# Mutations in a minibinder against a SWIM-type domain-containing protein

The target was a SWIM-type domain-containing protein from the TACK group.

Target sequence: MYYDESVLKSFKLKFKFKGKSWINRCIERLSDIIETDHPNVWFVKGRIEFGDYNPFYKVVFFSDFKCYFCTCYSMDKRYYLVRMRDICTHIGSVILWRMLRGELFEKYRSM

Starting minibinder: MSEFLELLPDEFTEAEVAVMILMTILGNSSDEEIRERLKLFKKKGFKVFDDIEPEDSIEEIRKKVDELYEKLKKEKEKQ

In silico complex, binder last:
């Protein structure tokens, strides 16, 4: 799959605090994104090799708050605080996907 | 508001999702962005954040949000 190099560079700059593995997983997940009838809702197919337990994850963009959420996050008692602070690659991949489609030009500056 | 409730995943409450969103913002965003998002949630009536002020230090905001997350986890376990 071939991608616009300037968009990928911008994505890497946006997430410069993330390692190469995180970036690469977002790129690999691009083929897993499933559009829905709602413009701010996607499903992302799970990948066992990335540690996913579910076959699909729901990613939502709340436009009123300019924030994303993913159903990979948990309120399970054993879910560690440190994992909640990390933006997941499901969300990262949706952001990259939207950037590649030209949907986020003015929104590149926001999460 | 209406969009938030409409798109809310069935397994989570409004408060749970708002807290989890703010936790990811705290770990991945500038101080300015963190304050703007907290202000917006409070303006939209998210009472779960009533005891957190946008003027609090980022360290205080993070601590209070972490405490909310742990509190909500315990409450969800009892359901």
């Amino acid at each position: 799959m071939y991608y616009d190099e300037s968009v990928l560079k911008s994505f890497k700059l946006k997430f410069k605090f993330k390692g190469k593995s995180w970036i690469n997983r977002c790129i690999e997940r691009l083929s897993d994104i499933i559009e829905t009838d709602h413009p701010n809702v996607w499903f992302v197919k799970g990948r066992i090799e990335f540690g996913d337990y579910n076959p699909f994850y729901k990613v939502v963009f709340f436009s009123d708050f300019k924030c994303y959420f993913c159903t990979c996050y948990s309120m399970d008692k054993r879910y560690y605080l440190v994992r909640m602070r990390d933006i997941c690659t499901h969300i990262g991949s949706v952001i990259l996907w939207r950037m590649l489609r030209g949907e986020l030009f003015e929104k590149y500056r926001s999460m | 508001m209406s969009e938030f409730l409409e798109l809310l995943p069935d397994e989570f409450t409004e408060a749970e999702v708002a807290v989890m969103i703010l936790m990811t913002i705290l770990g991945n965003s500038s101080d300015e962005e963190i304050r703007e998002r907290l202000k917006l949630f409070k303006k939209k009536g998210f009472k779960v954040f009533d005891d957190i002020e946008p003027e609090d230090s980022i360290e205080e905001i993070r601590k209070k949000v972490d405490e909310l997350y742990e509190k909500l986890k315990k409450e969800k376990e009892k359901q």

All structures and outcomes below were computed, and none was measured in an assay.

1. The first candidate carried the binder mutations Phe12Tyr/Ile21Leu/Lys44Arg. Loop residue Phe12 had touched target Phe69 and Met75, Ile21 in helix 2 target Phe62, Cys67 and Phe69, and Lys44 in helix 3 target Phe65. The predicted interface was more stable, and all three mutations entered the running best. Each position kept its partners, while Tyr12 added a hydrogen bond to the backbone of target Tyr73. Its hydroxyl may have helped, although no mutation was tested alone.

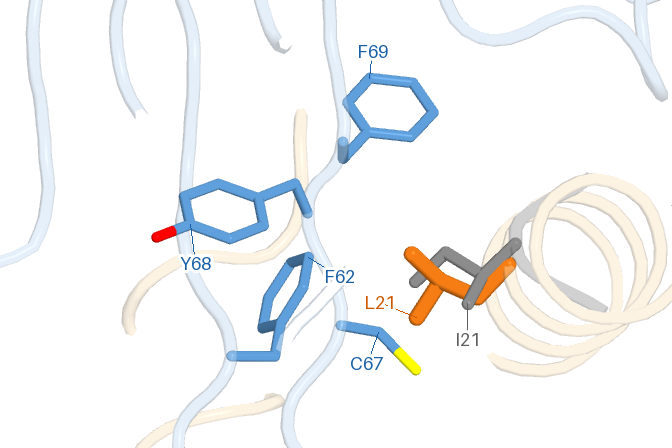
Ile21Leu beside target Phe62, Cys67 and Phe69, with the old side chain gray, the new one orange and target residues blue. Dashes in these pictures mark polar contacts in a single prediction; the description keeps to bonds found in a majority of the models.

2. In Leu7Ile/Glu16Gln/Leu21Pro, Leu7 of helix 1 had rested on target His38, Val41, Val60 and Phe62, Glu16 of helix 2 on target Met75, and Leu21 on the target's strands. A large loss of affinity was predicted. Ile7 lost His38 and Phe62, Pro21 lost Phe69, and Gln16 kept Met75. Proline, lacking a backbone amide hydrogen, probably also strained helix 2.

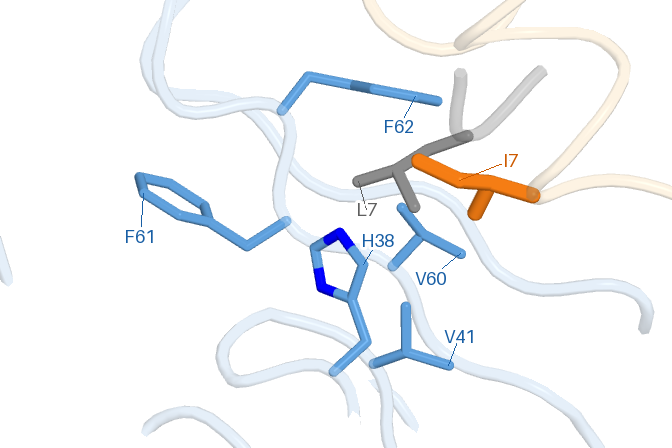
Leu7Ile near target His38, Val41, Val60 and Phe62.

3. Leu7Arg/Arg62Asn/Lys76Arg changed the same leucine and two helix 4 residues: Arg62, near the like-charged target Arg85, and Lys76, against target Met75. The modelled candidate performed far worse than the running best. Asn62 hydrogen-bonded to Arg85 and Arg76 kept Met75, but Arg7 lost target Phe62. Placing a charge beside the target's valines may have outweighed any relief of repulsion.

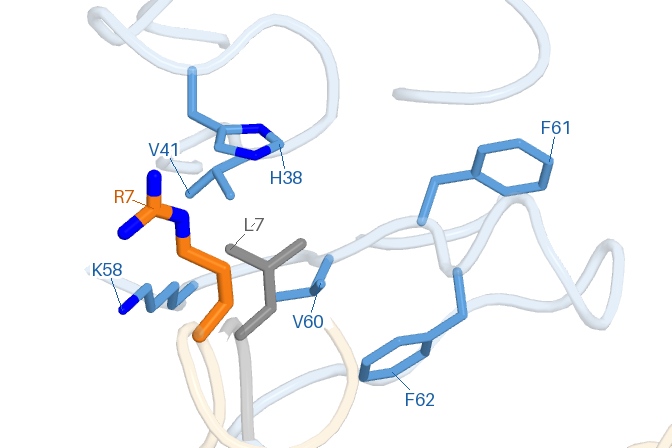
Leu7Arg near target His38, Val41, Lys58 and Val60.

4. Glu3Lys/Glu16Asp/Glu70Lys replaced three glutamates. Glu3 in helix 1 had hydrogen-bonded to target Asn40, Ser63 and the Ser63–Asp64 backbone, Glu16 had touched target Met75, and Glu70 in helix 4 target Leu81. This variant was expected to associate less readily. Asp16 kept its partner, but neither lysine made a lasting contact. Despite the nearby target Asp64, position 3 apparently benefited more from hydrogen bonds than from an opposite charge.

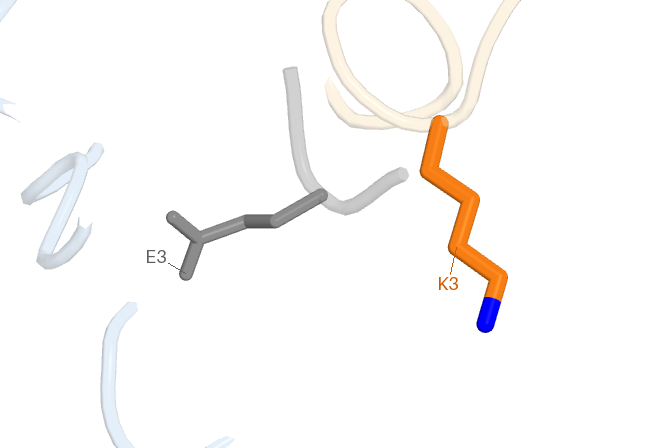
Glu3Lys, with the old binder laid onto the new pose and no target residue close enough to draw.

5. In Phe4Ile/Met23Tyr/Phe46Tyr, Phe4 of helix 1 had contacted target Phe62 and Phe65, Met23 of helix 2 target Leu81 and Met84, and loop residue Phe46 target Phe65. Predicted binding fell sharply. All three replacements kept those partners, so their contacts did not explain the fall. Nearby, binder Thr24 lost target Met84 and binder Asn28 its backbone bond to target Arg85, perhaps because Tyr23 crowded the site.

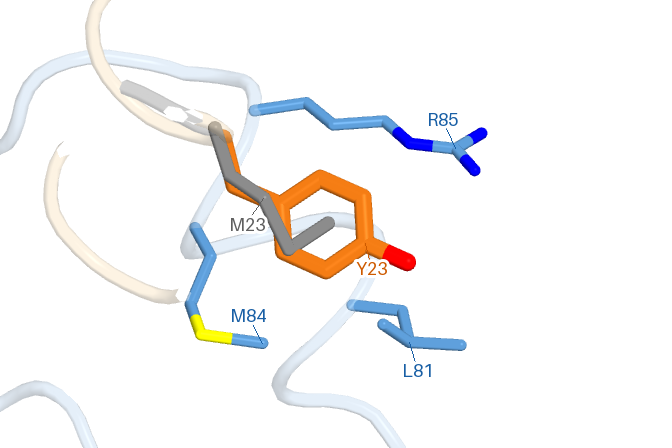
Met23Tyr beside target Leu81, Met84 and Arg85.

6. Met20Ile/Thr24Ile/Arg62Gln altered two helix 2 residues and the arginine facing target Arg85. Met20 had touched target Phe69, Tyr73, Ser74, Met75 and Met84, and Thr24 target Tyr73 and Met84. The computed interface was more stable, and this candidate became the running best. Ile20 gave up only Ser74, Ile24 exchanged Met84 for target Ile87, and Gln62 settled against Arg85. Better hydrophobic packing and the removal of a repulsive charge were both plausible contributors.

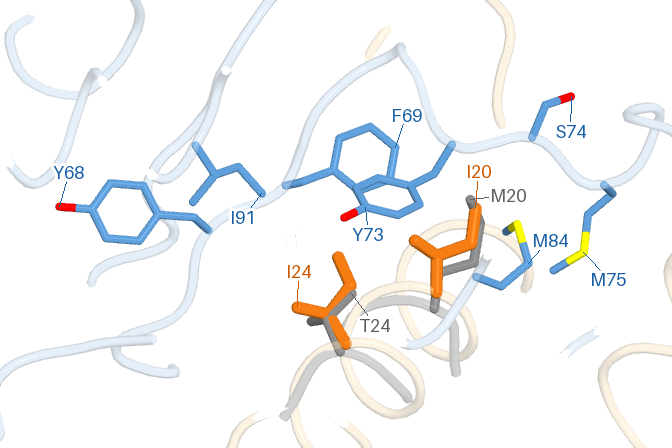
Met20Ile/Thr24Ile among target Phe69, Tyr73, Met75 and Met84.

7. Next came Leu7Met/Glu16Asp/Phe41Leu. Leu7 had by then been touching target His38 and Val60, Glu16 target Met75, and Phe41 of helix 3 target Phe65 and Cys67. The prediction was a large loss of affinity. Met7 added target Val41 and Phe62, and Asp16 kept Met75, but Leu41 lost Cys67 and binder Glu3 its bonds to target Ser63. The wider reach of methionine may have displaced helix 1.

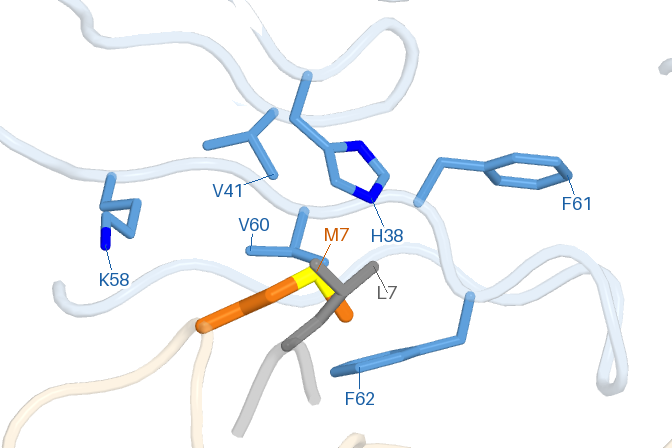
Leu7Met near target His38, Val41, Val60 and Phe62.

8. In Leu21Val/Ser29Met/Arg44Lys, Leu21 had spanned target Phe62, Cys67 and Phe69, loop residue Ser29 had grazed target Met111, and Arg44 had lain against target Phe65. In the model, this form did far worse than the running best. Met29 packed against Met111 and Lys44 kept Phe65, but Val21 no longer reached Phe62. Valine was probably too short for a site that both isoleucine and leucine had spanned.

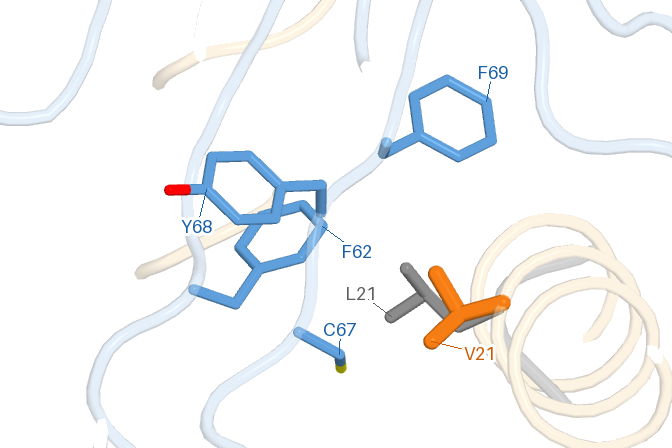
Leu21Val facing target Phe62, Cys67 and Phe69.

9. Tyr12Trp/Arg37Tyr/Lys73Asp replaced two backbone-binding residues and a helix 4 lysine touching target Met75. Tyr12 had hydrogen-bonded to the main chain of target Thr71 and Tyr73, and Arg37 of helix 3 to that of target Phe65 and Lys66. Association was predicted to be much poorer. Trp12 lay against target Phe69 and Tyr73, Tyr37 against target Cys67, and Asp73 still against Met75. The rings reproduced none of the backbone bonds, a likely cost.

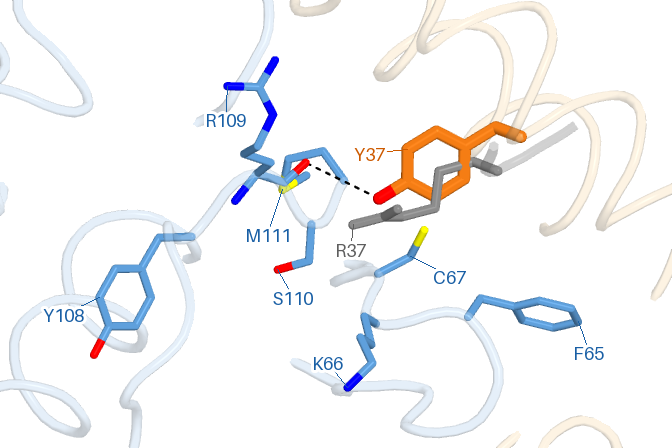
Arg37Tyr near target Phe65, Lys66 and Cys67.

10. In Gly27Leu/Ser29Leu/Phe46Ile, Gly27 of helix 2 had only brushed target Arg85, Ser29 had skimmed target Met111, and Phe46 had touched target Phe65. Computed binding dropped steeply. Leu27 met Arg85, Leu29 found no stable partner, and Ile46 kept Phe65. Binder Val19 and Ile20 lost target Met75, and binder Leu21 lost target Cys67, suggesting that added bulk had shifted helix 2.

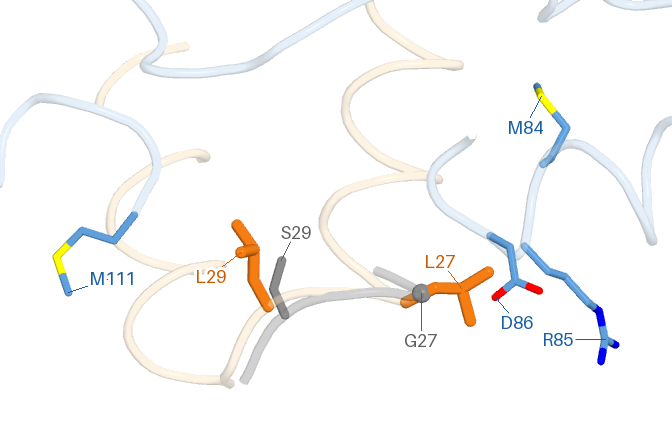
Gly27Leu/Ser29Leu near target Arg85, Asp86 and Met111.

11. Phe4Leu/Leu7Asn/Ile24Thr removed Phe4 from target Phe62 and Phe65, Leu7 from target His38 and Val60, and Ile24 from target Tyr73 and Ile87. The modelled interface was less stable. Leu4 kept both partners, but Asn7 traded its pair for target Val41 and a main-chain bond to target Lys58, and Thr24 lost Ile87. Polar side chains probably covered these largely nonpolar patches less well.

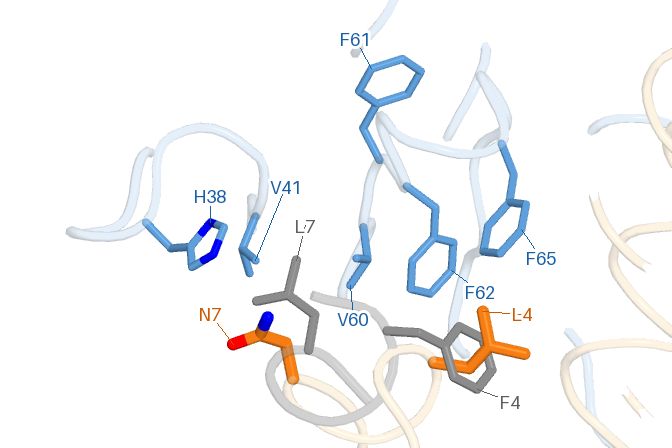
Phe4Leu/Leu7Asn near target Val41, Val60, Phe62 and Phe65.

12. In Glu3Tyr/Gln62His/Asp66Glu, Glu3 had bonded to the target's Ser63–Asp64 loop, Gln62 had touched target Arg85, and Asp66 of helix 4 had formed a salt bridge with Arg85 while contacting target Leu81. A loss of affinity was predicted. Tyr3 kept the backbone bonds but not the bond to the Ser63 side chain. His62 hydrogen-bonded to Arg85, and Glu66 kept the bridge but left Leu81. These small losses may have added up.

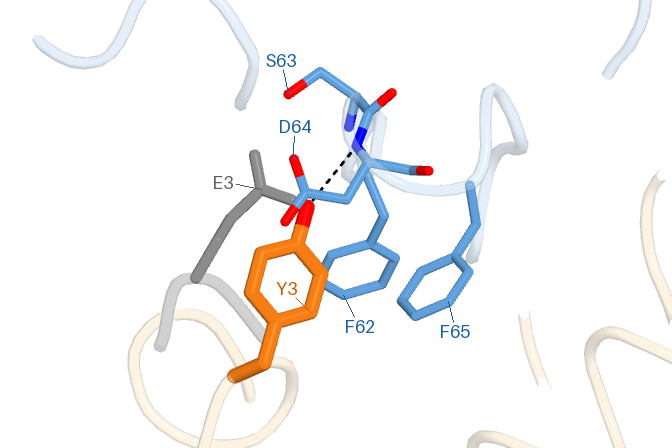
Glu3Tyr beside target Phe62, Ser63, Asp64 and Phe65, with the old binder laid onto the new pose.

13. Phe4Tyr/Asn28Tyr/Leu72Phe followed. Phe4 had touched target Phe62 and Phe65, and Leu72 of helix 4 target Met75. Asn28 of helix 2 had contacted target Phe17 and Ile87 and bonded to the backbone of target Arg85 and Ile87. The candidate was predicted to perform worse than the running best. Tyr4 lost Phe65 but bonded to target Ser63, and Phe72 kept Met75. Tyr28 packed against target Phe15 and Ile87 without the backbone bonds, for which a compact amide was probably better suited.

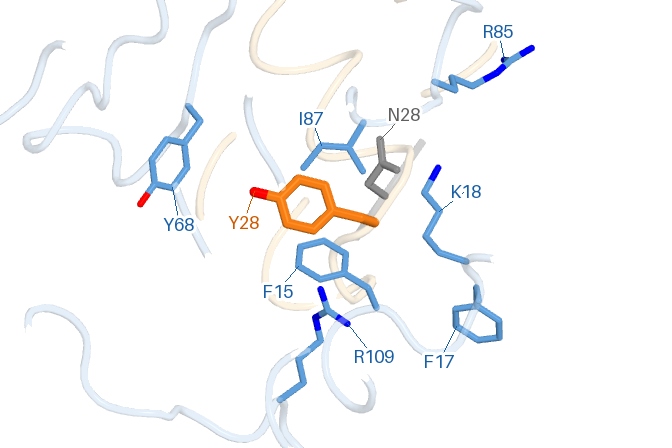
Asn28Tyr near target Phe15, Phe17, Arg85 and Ile87.

14. Tyr12Phe/Ile20Phe/Asp31Glu changed the tyrosine bonded to the backbone of target Thr71 and Tyr73, the isoleucine amid target Phe69, Tyr73, Met75 and Met84, and a helix 3 aspartate with no regular partner. The variant was expected to associate about as readily as the running best, and was not carried forward. Phe12 lost the hydrogen bonds but kept packing, Phe20 added target Ser74, and Glu31 remained unengaged. Either the hydroxyl mattered little or the larger residue at position 20 compensated.

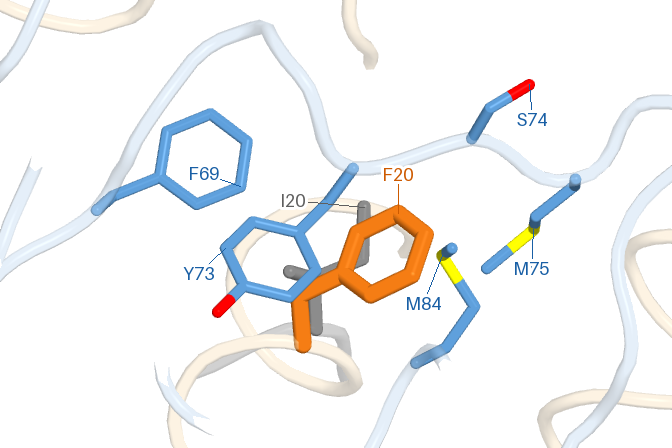
Ile20Phe among target Phe69, Tyr73, Ser74, Met75 and Met84.

15. In Glu3Asp/Pro9Leu/Tyr69Leu, Glu3 had held the target's Ser63–Asp64 loop, loop residue Pro9 had touched target Phe69 and Thr71, and the binder's Tyr69 in helix 4 had covered target Met75, Leu81 and Met84. Predicted binding declined. Asp3 and Leu9 made no persistent contacts, and Leu69 retained only Met75. The shorter residues at positions 3 and 69 probably lacked reach, and losing proline may have loosened the loop.

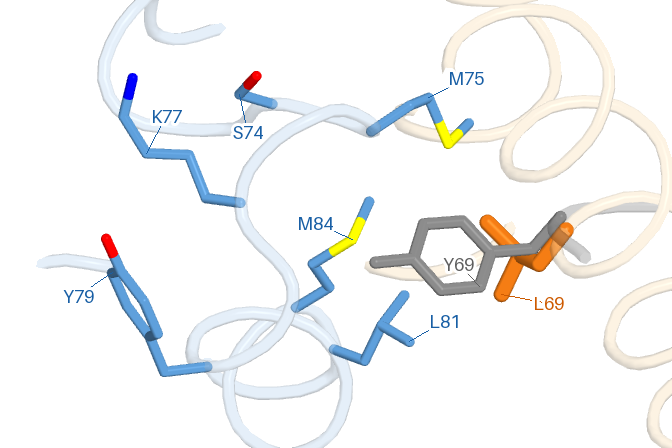
Tyr69Leu near target Met75, Leu81 and Met84.

16. Glu33Ile/Leu72His/Lys73Val replaced an unengaged helix 3 glutamate and two helix 4 residues lying against target Met75. The computed interface was far less stable. Ile33 only grazed target Arg109 and Ser110, while His72 and Val73 lost Met75, as did binder Glu16 and Val19. Uncovering this methionine was the likeliest cause.

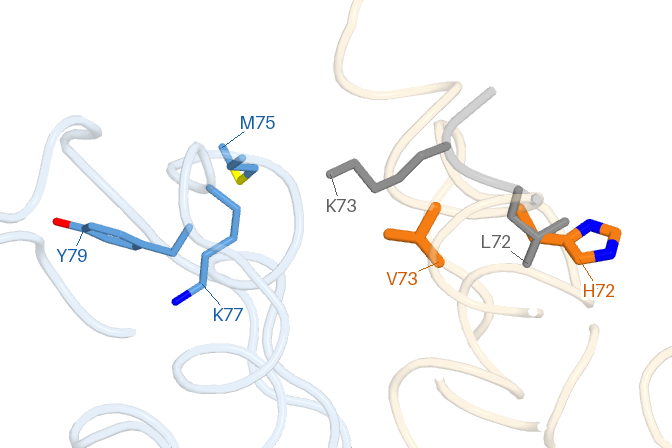
Leu72His/Lys73Val near target Met75, Lys77 and Tyr79.

17. In Glu16Gln/Ile20Val/Arg37Met, Glu16 had touched target Met75, Ile20 target Phe69, Tyr73, Met75 and Met84, and Arg37 had bonded to the backbone of target Phe65 and Lys66. Affinity was predicted to be much lower. Gln16 kept Met75, but Val20 lost it, and Met37 packed against target Phe65, Cys67 and Arg109 without hydrogen bonding. Valine was probably too small, and packing again seemed a poor substitute for the arginine's bonds.

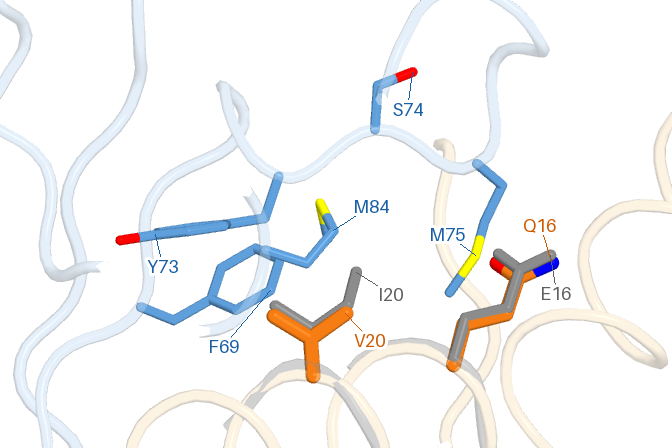
Glu16Gln/Ile20Val near target Phe69, Tyr73, Met75 and Met84.

The overall best was candidate 6, which carried Phe12Tyr/Met20Ile/Ile21Leu/Thr24Ile/Lys44Arg/Arg62Gln. Its interface was modelled with confidence, and its predicted binding was far better than that of the starting design.

Final sequence: MSEFLELLPDEYTEAEVAVILLMIILGNSSDEEIRERLKLFKKRGFKVFDDIEPEDSIEEIQKKVDELYEKLKKEKEKQ

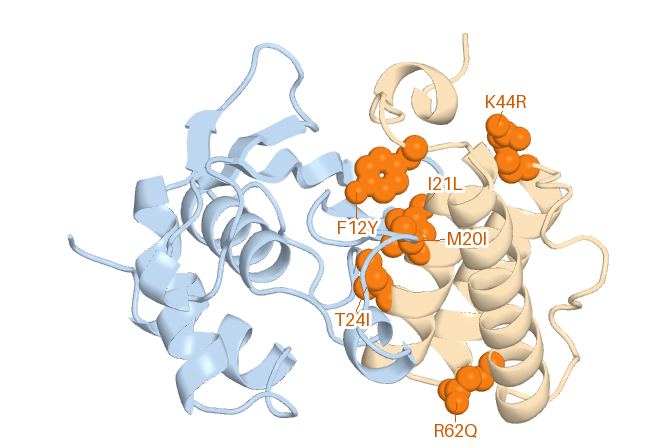
The final complex, with the target pale blue, the binder pale orange and side chains that differ from the start as orange spheres.

Because mutations always came in groups, preferences at single positions remained inferences. The predictions favored hydrophobic coverage of target Phe62, Phe65, Cys67, Phe69, Tyr73, Met75 and Met84. On the binder, this meant leucine at 21, isoleucine or possibly phenylalanine at 20, isoleucine at 24 and a tyrosine or phenylalanine ring at 12. Phe4, Leu7, Phe41 and Phe46 covered the target's strands and adjoining loops, while Tyr69, Leu72 and Lys73 enclosed target Met75. Around this core, the predictions favored binder Glu3, Asn28 and Arg37 as hydrogen-bond partners for the target backbone, with binder Asp66 and a neutral Gln62 facing target Arg85.

They disfavored candidates that replaced Leu7, put proline or valine in the middle of helix 2, added bulk at positions 23 and 27–29, uncovered target Met75, or traded the backbone bonds of Asn28 or Arg37 for packing alone.